Researcher: The target is an HPt domain-containing protein from Imperialibacter: MNTAVTLEQPKPLNIDFSIYTDDDQEFKKELCLLLVDNVKELHAALQESVQAGNLATFSATCHKVAVSIDMIDDHHVNTLIEKVKDAFYAQHPLLIAQYTSRLSAALLQLVIDIEAEIAMR

The starting nanobody, numbered sequentially, is: QVQLVESGGGSAQPGGSLRLSCAVSGSIFNIKAYGWFRQAPGKQRELVARIITGLDLTNYADSVKGRFTISRDNGWNTVYLQSNSLKPEDSAVYYCNVIPKDPRDGRLSDYWGQGTQVTVSS

Predicted starting complex, target first:
């Protein structure tokens, strides 16, 4: 979230919460909080891998939170995850910088989008 | 192509227990959630319990909390409902349901069992 002058705009999510939660709003909040925690963990792992210059932490965390990422099924995020992996395998410094920056921003936006679902009734 | 087979229904005394099972077979992969629903005569079908696979996150109807437990078998696509401290108001037809990886392809209406009767004597 930004300053009081501007507001971040949540984007629609691909996940249909109603089929998982049967319209139970307390259960939806519980699910969303778990998803947010996992996305934040993946974002932190990405930053650690960038600093370390290798994918070890990021790849391990991708496996750990795979169920959450698959359930969210955000095409933009999923594409960027693969682009980051490809850039590291190619040892391409400019593509690494480009795609890790874009994935970092996409993961932070995803947190905003899921948190907006917690606020909805 | 996908089959859900419920078992474990029957008659019980008040305070008794039953364990319902639902085995899912056929061409289905990566089941995202299992659910148990029930319908008593003259009432609408209601959620009893839901489990989201891989996250082990569960939800229960208020009327069964503390008495019923949903669980699943990691390797066999099977969901269970352990139903303890049964009451006459628990009498209903119980249905299992699954949510597949891509629910758009297999609408929720396509992934239900035939139901199993639970009858608790008064």
């Amino acid at each position: 979230m930004n300053t009081a002058v501007t507001l971040e705009q949540p984007k629609p999510l691909n996940i249909d919460f109603s089929i998982y939660t049967d319209d139970d709003q307390e259960f939806k909040k519980e699910l969303c909080l778990l998803l947010v925690d996992n996305v934040k963990e993946l974002h932190a792992a990405l930053q650690e891998s960038v600093q370390a210059g290798n994918l070890a932490t990021f790849s391990a965390t991708c496996h750990k939170v795979a169920v959450s990422i698959d359930m969210i099924d955000d095409h933009h995020v999923n594409t960027l995850i693969e682009k980051v992996k490809d850039a590291f395998y190619a040892q391409h410094p400019l593509l690494i910088a480009q795609y890790t920056s874009r994935l970092s921003a996409a993961l932070l936006q995803l947190v905003i989008d899921i948190e907006a679902e917690i606020a909805m009734r | 192509q996908v089959q859900l087979v419920e078992s474990g229904g029957g008659s019980a005394q008040p305070g008794g227990s039953l364990r319902l099972s639902c085995a899912v077979s056929g061409s289905i992969f990566n089941i995202k959630a299992y659910g148990w629903f029930r319908q008593a005569p003259g009432k609408q079908r209601e959620l009893v319990a839901r489990i989201i696979t891989g996250l082990d996150l569960t939800n229960y109807a208020d009327s069964v909390k503390g008495r019923f437990t949903i669980s699943r078998d990691n390797g066999w696509n099977t969901v269970y409902l352990q139903s303890n401290s049964l009451k006459p108001e628990d009498s209903a037809v119980y249905y299992c349901n699954v949510i597949p990886k891509d629910p758009r392809d297999g609408r929720l209406s396509d992934y239900w069992g035939q139901g199993t009767q639970v009858t608790v004597s008064s």

Modeller: All structures and binding changes here are computed predictions, unconfirmed by measurement.

Researcher: I only have budget for variants that improve binding. Does R50->Y with L57->G, both in CDR2, qualify?

Modeller: It doesn't; predicted binding drops sharply. In the starting design, R50 forms a salt bridge with target D22, and L57 lies against target F27, E30 and L31. Tyrosine removes the charge and glycine the hydrophobic side chain. Either could matter, but the variant has no reliable pose to interpret.

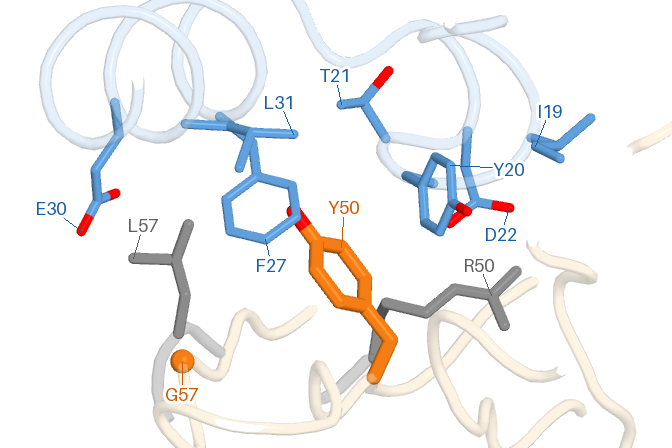
R50->Y and L57->G overlaid on the earlier pose near target D22, F27, E30 and L31, with old side chains gray, new ones orange and target residues blue. The close-ups each come from a single predicted structure, whose polar contacts are dashed; only those that persist from model to model count as bonds in the text.

Researcher: What's G54->S likely to do to binding?

Modeller: Likely diminish it greatly. G54 in CDR2 only grazes target V67, and the serine variant cannot be placed with confidence. Perhaps the loop needs a backbone shape that only glycine adopts easily.

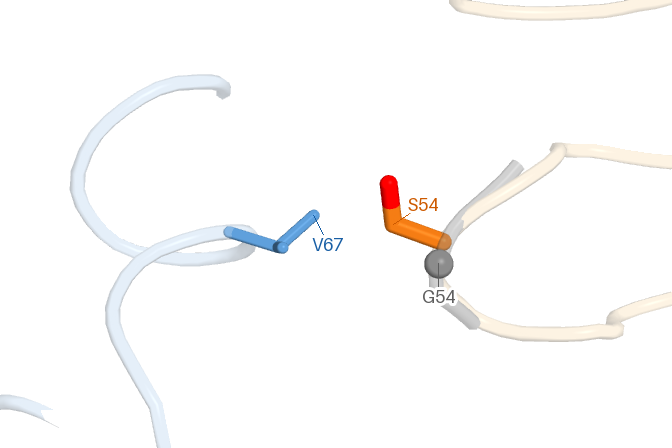
G54->S beside target V67.

Researcher: Is the L108->I variant a stronger binder?

Modeller: Yes, it's predicted to be much stronger, and becomes the baseline. Either side chain at this CDR3 position rests on target I19. Elsewhere, binder N30 gains a hydrogen bond to target D70, I52 meets target Y20 and K101 meets target D73, while I52 leaves target L31 and L55 leaves target M71. Isoleucine's branching near the backbone may reseat the binder.

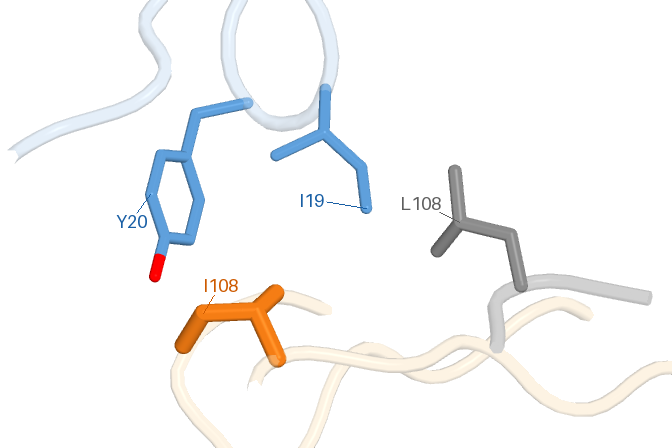
L108->I near target I19 and Y20, with the old binder overlaid on the new pose.

Researcher: What is the expected affinity change for T58->W?

Modeller: A decrease. T58 in CDR2 skims target F27 and E30, and tryptophan only skims F27, so the large ring adds no real packing. Contact with target D22 also passes from binder L47 to F37, suggesting a shift in fit.

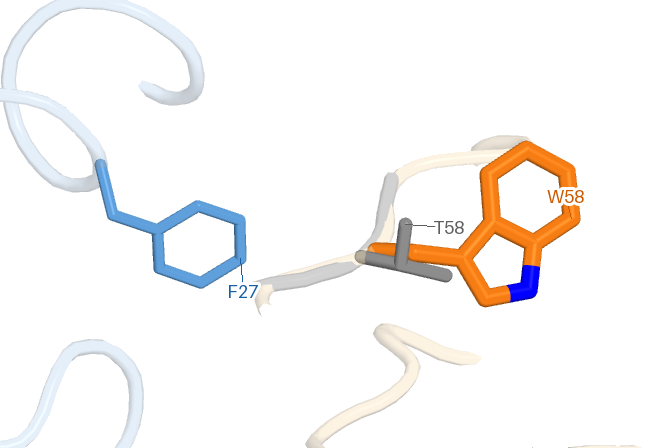
T58->W near target F27.

Researcher: If the K32->L variant were made, would it lose grip on the target?

Modeller: No, its modelled grip would tighten, making it the baseline. Leucine at this CDR1 position gives up lysine's salt bridge with target D70, but still touches target Y20 and D70 and adds M71. Filling that largely hydrophobic patch seems worth more than the charge. Meanwhile, binder R50 trades its salt bridge with target D22 for hydrogen bonds to the backbone of target I19 and Y20.

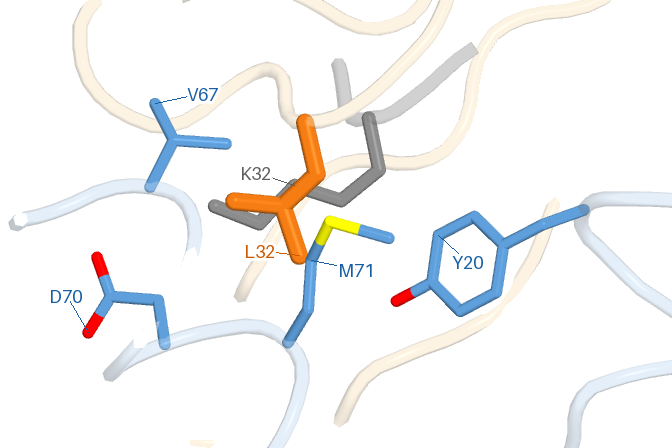
K32->L among target Y20, V67, D70 and M71.

Researcher: Would R50->I together with I99->K earn a place in my budget?

Modeller: No, computed binding falls steeply. Isoleucine at 50 touches target Y20, but lacks arginine's hydrogen bonds to the target backbone and its contact with target F27. In CDR3, I99 sits against target I19 and Y20; lysine keeps only I19 and brings a charge to a hydrophobic spot. Either mutation could be responsible.

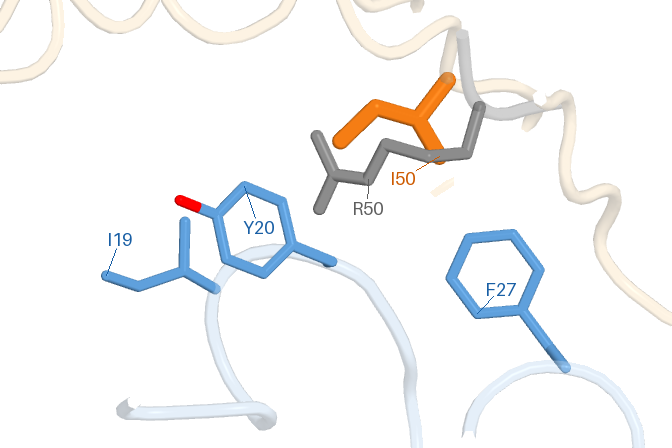
R50->I near target I19, Y20 and F27.

Researcher: What's K101->R likely to do?

Modeller: Likely nothing, so the baseline stays. K101 in CDR3 forms salt bridges with target D70 and D73, while arginine keeps only D70. The pairing with D73 appears dispensable.

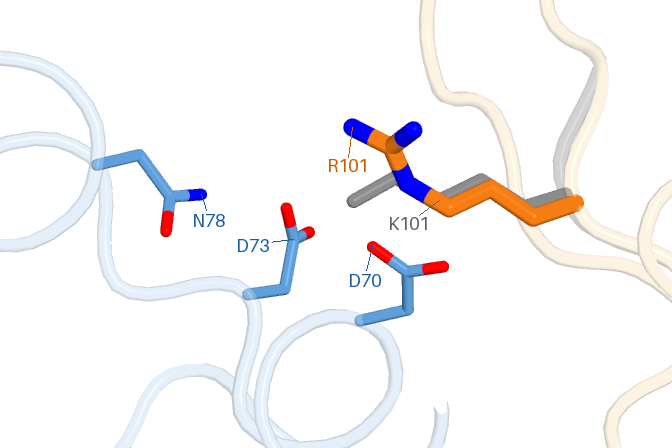
K101->R with target D70, D73 and N78.

Researcher: Does L32->I make a stronger binder?

Modeller: No, a weaker one is predicted. Isoleucine touches target Y20, D70 and M71 just as leucine does, but binder A33 loses target Y20 and binder I52 loses target F27. The different branching may disturb those neighbours, so hydrophobicity alone seems insufficient here.

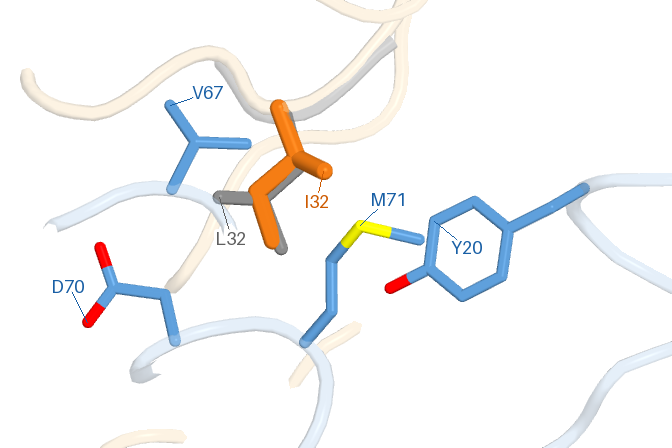
L32->I among target Y20, V67, D70 and M71.

Researcher: What affinity change is expected for D110->E?

Modeller: None to speak of. Both acids at this CDR3 position lie against target I19, and the longer one finds no new partner.

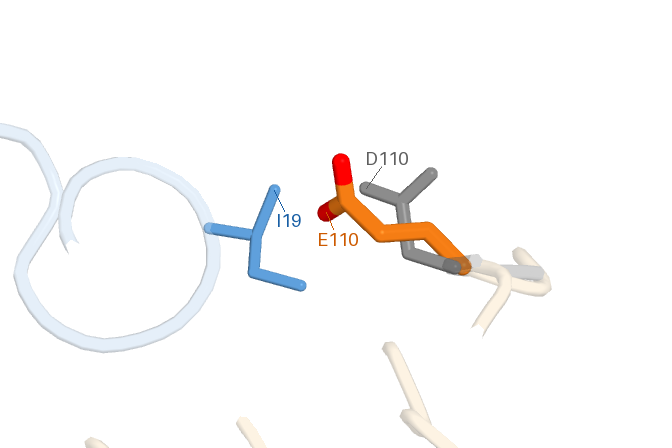
D110->E beside target I19.

Researcher: Would T53->A with S109->T loosen the grip?

Modeller: No, the predicted grip stays about the same. Position 53 in CDR2 only brushes target V67, and 109 in CDR3 only brushes target I19, before and after. Such marginal contacts probably leave room for small changes.

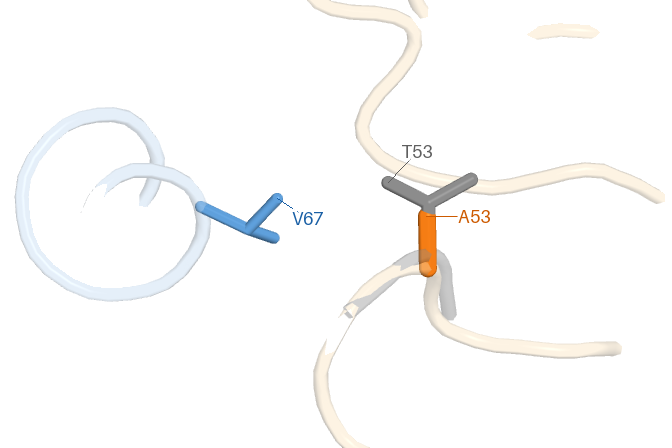
T53->A near target V67.

Researcher: Does N30->R with D110->P qualify for the budget?

Modeller: It qualifies; predicted binding goes up, and this becomes the baseline. N30 in CDR1 has no stable contact by this stage, whereas the long, positive arginine lies against target V67 and forms a salt bridge with target D70. Proline at 110 mostly withdraws from target I19, removing a negative charge near an acidic surface. Binder R50 also regains target D22, while K101 loses target D73. The credit can't be divided between the mutations.

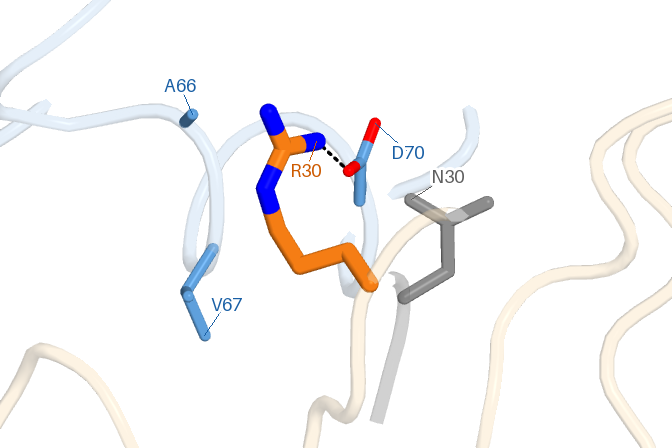
N30->R with target A66, V67 and D70.

Researcher: What's L32->R likely to do to binding?

Modeller: Likely diminish it. Leucine covers target Y20, V67, D70 and M71. Arginine keeps Y20 and pairs with D70 but gives up V67 and M71, and binder R30 loses its own salt bridge to D70. The arginines may be competing, with hydrophobic packing sacrificed as well.

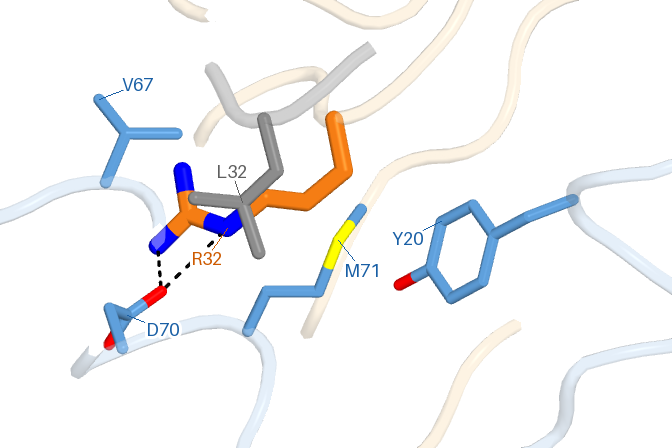
L32->R among target Y20, V67, D70 and M71.

Researcher: Is the L57->N variant a stronger binder?

Modeller: No, it's modelled as weaker. L57 spans target F27, E30, L31 and L34. Asparagine hydrogen-bonds to E30 and keeps L34, but loses F27 and L31. Binder R50 and N59 also lose their polar links to target D22 and D24. The new hydrogen bond apparently can't replace leucine's cover of this greasy helix face.

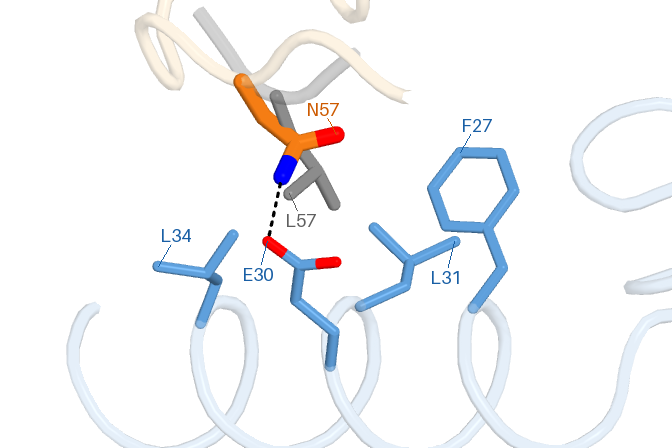
L57->N against target F27, E30, L31 and L34.

Researcher: What is the expected affinity change for T53->V with K101->S?

Modeller: Essentially none. Valine makes fuller contact with target V67 than threonine does, and serine replaces lysine's salt bridge to target D70 with a hydrogen bond. Both may be neutral, or their effects may cancel.

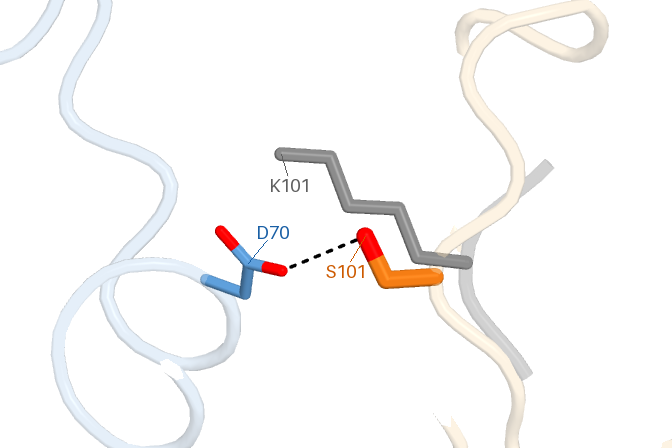
K101->S beside target D70.

Researcher: Would the I99->M variant lose grip?

Modeller: Yes, its computed grip would loosen greatly. Methionine still touches target I19 and Y20, but binder R50 loses its hydrogen bond to the I19 backbone, its salt bridge with target D22 and its contact with target F27. Compact isoleucine may hold an arrangement that the longer chain upsets.

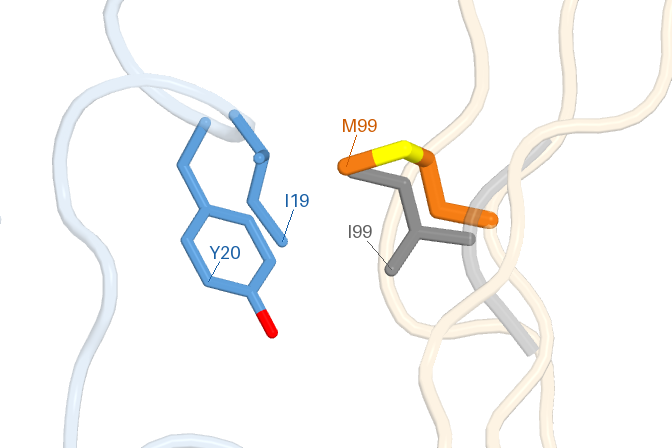
I99->M against target I19 and Y20.

Researcher: Does T53->V alone qualify for the budget?

Modeller: It doesn't; predicted binding is flat, despite closer contact with target V67. That suggests K101->S was also roughly neutral in the earlier pair, and the charge at 101 is optional.

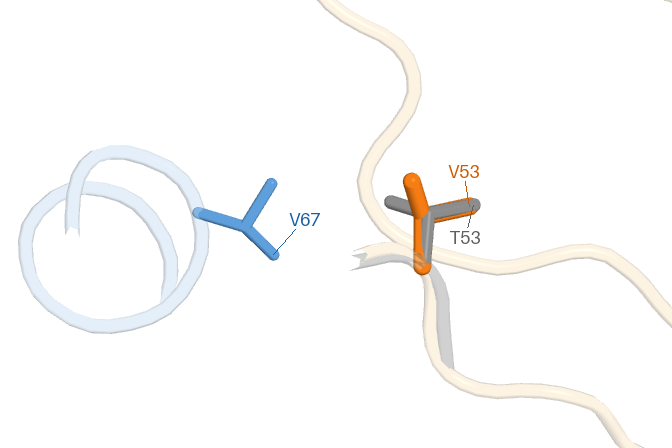
T53->V beside target V67.

Researcher: What's I99->L likely to do?

Modeller: Likely diminish binding greatly. Leucine keeps target I19 and Y20, yet binder A33 loses Y20, and binder R50 again loses the I19 backbone and target F27. Since leucine and isoleucine are the same size, shape is the probable cause.

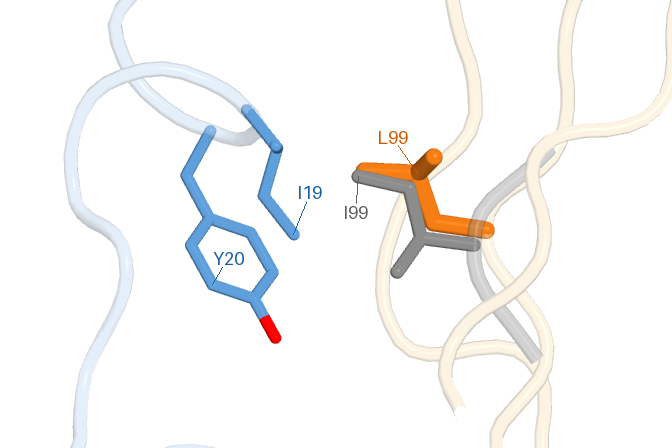
I99->L against target I19 and Y20.

Researcher: Which design is best overall?

Modeller: The baseline carrying L108->I, K32->L, N30->R and D110->P, which has a confidently modelled interface and is predicted to bind far better than the start: QVQLVESGGGSAQPGGSLRLSCAVSGSIFRILAYGWFRQAPGKQRELVARIITGLDLTNYADSVKGRFTISRDNGWNTVYLQSNSLKPEDSAVYYCNVIPKDPRDGRISPYWGQGTQVTVSS

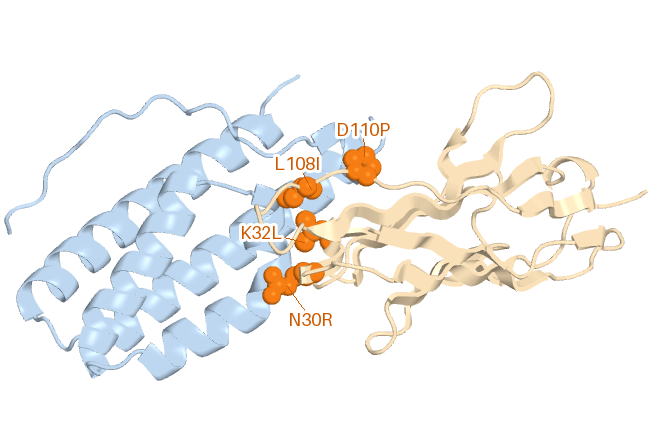
The whole final complex, with the target pale blue, the binder pale orange and side chains that differ from the start as orange spheres.

Researcher: What does this target want from a binder?

Modeller: The predictions favor precisely shaped hydrophobic side chains, flanked by polar partners for the target's aspartates. They favor isoleucine at binder 99 against target I19 and Y20, leucine at 32 across target Y20, V67 and M71, and leucine at 57 over target F27, L31 and L34. Binder I52 and L55 extend that packing, and isoleucine is preferred to leucine at 108.

Around this core, binder R50 engages target D22 and the I19 backbone, N59 hydrogen-bonds to target D24, and R30 pairs with target D70, though none is tested alone. Binder positions 53, 101, 109 and 110 tolerate the substitutions tried.

The predictions disfavor a charge at binder 32, a polar residue at 57, tryptophan at 58 and serine in place of G54. Even swaps between leucine and isoleucine need care, because at 32, 99 and 108 the two are not interchangeable.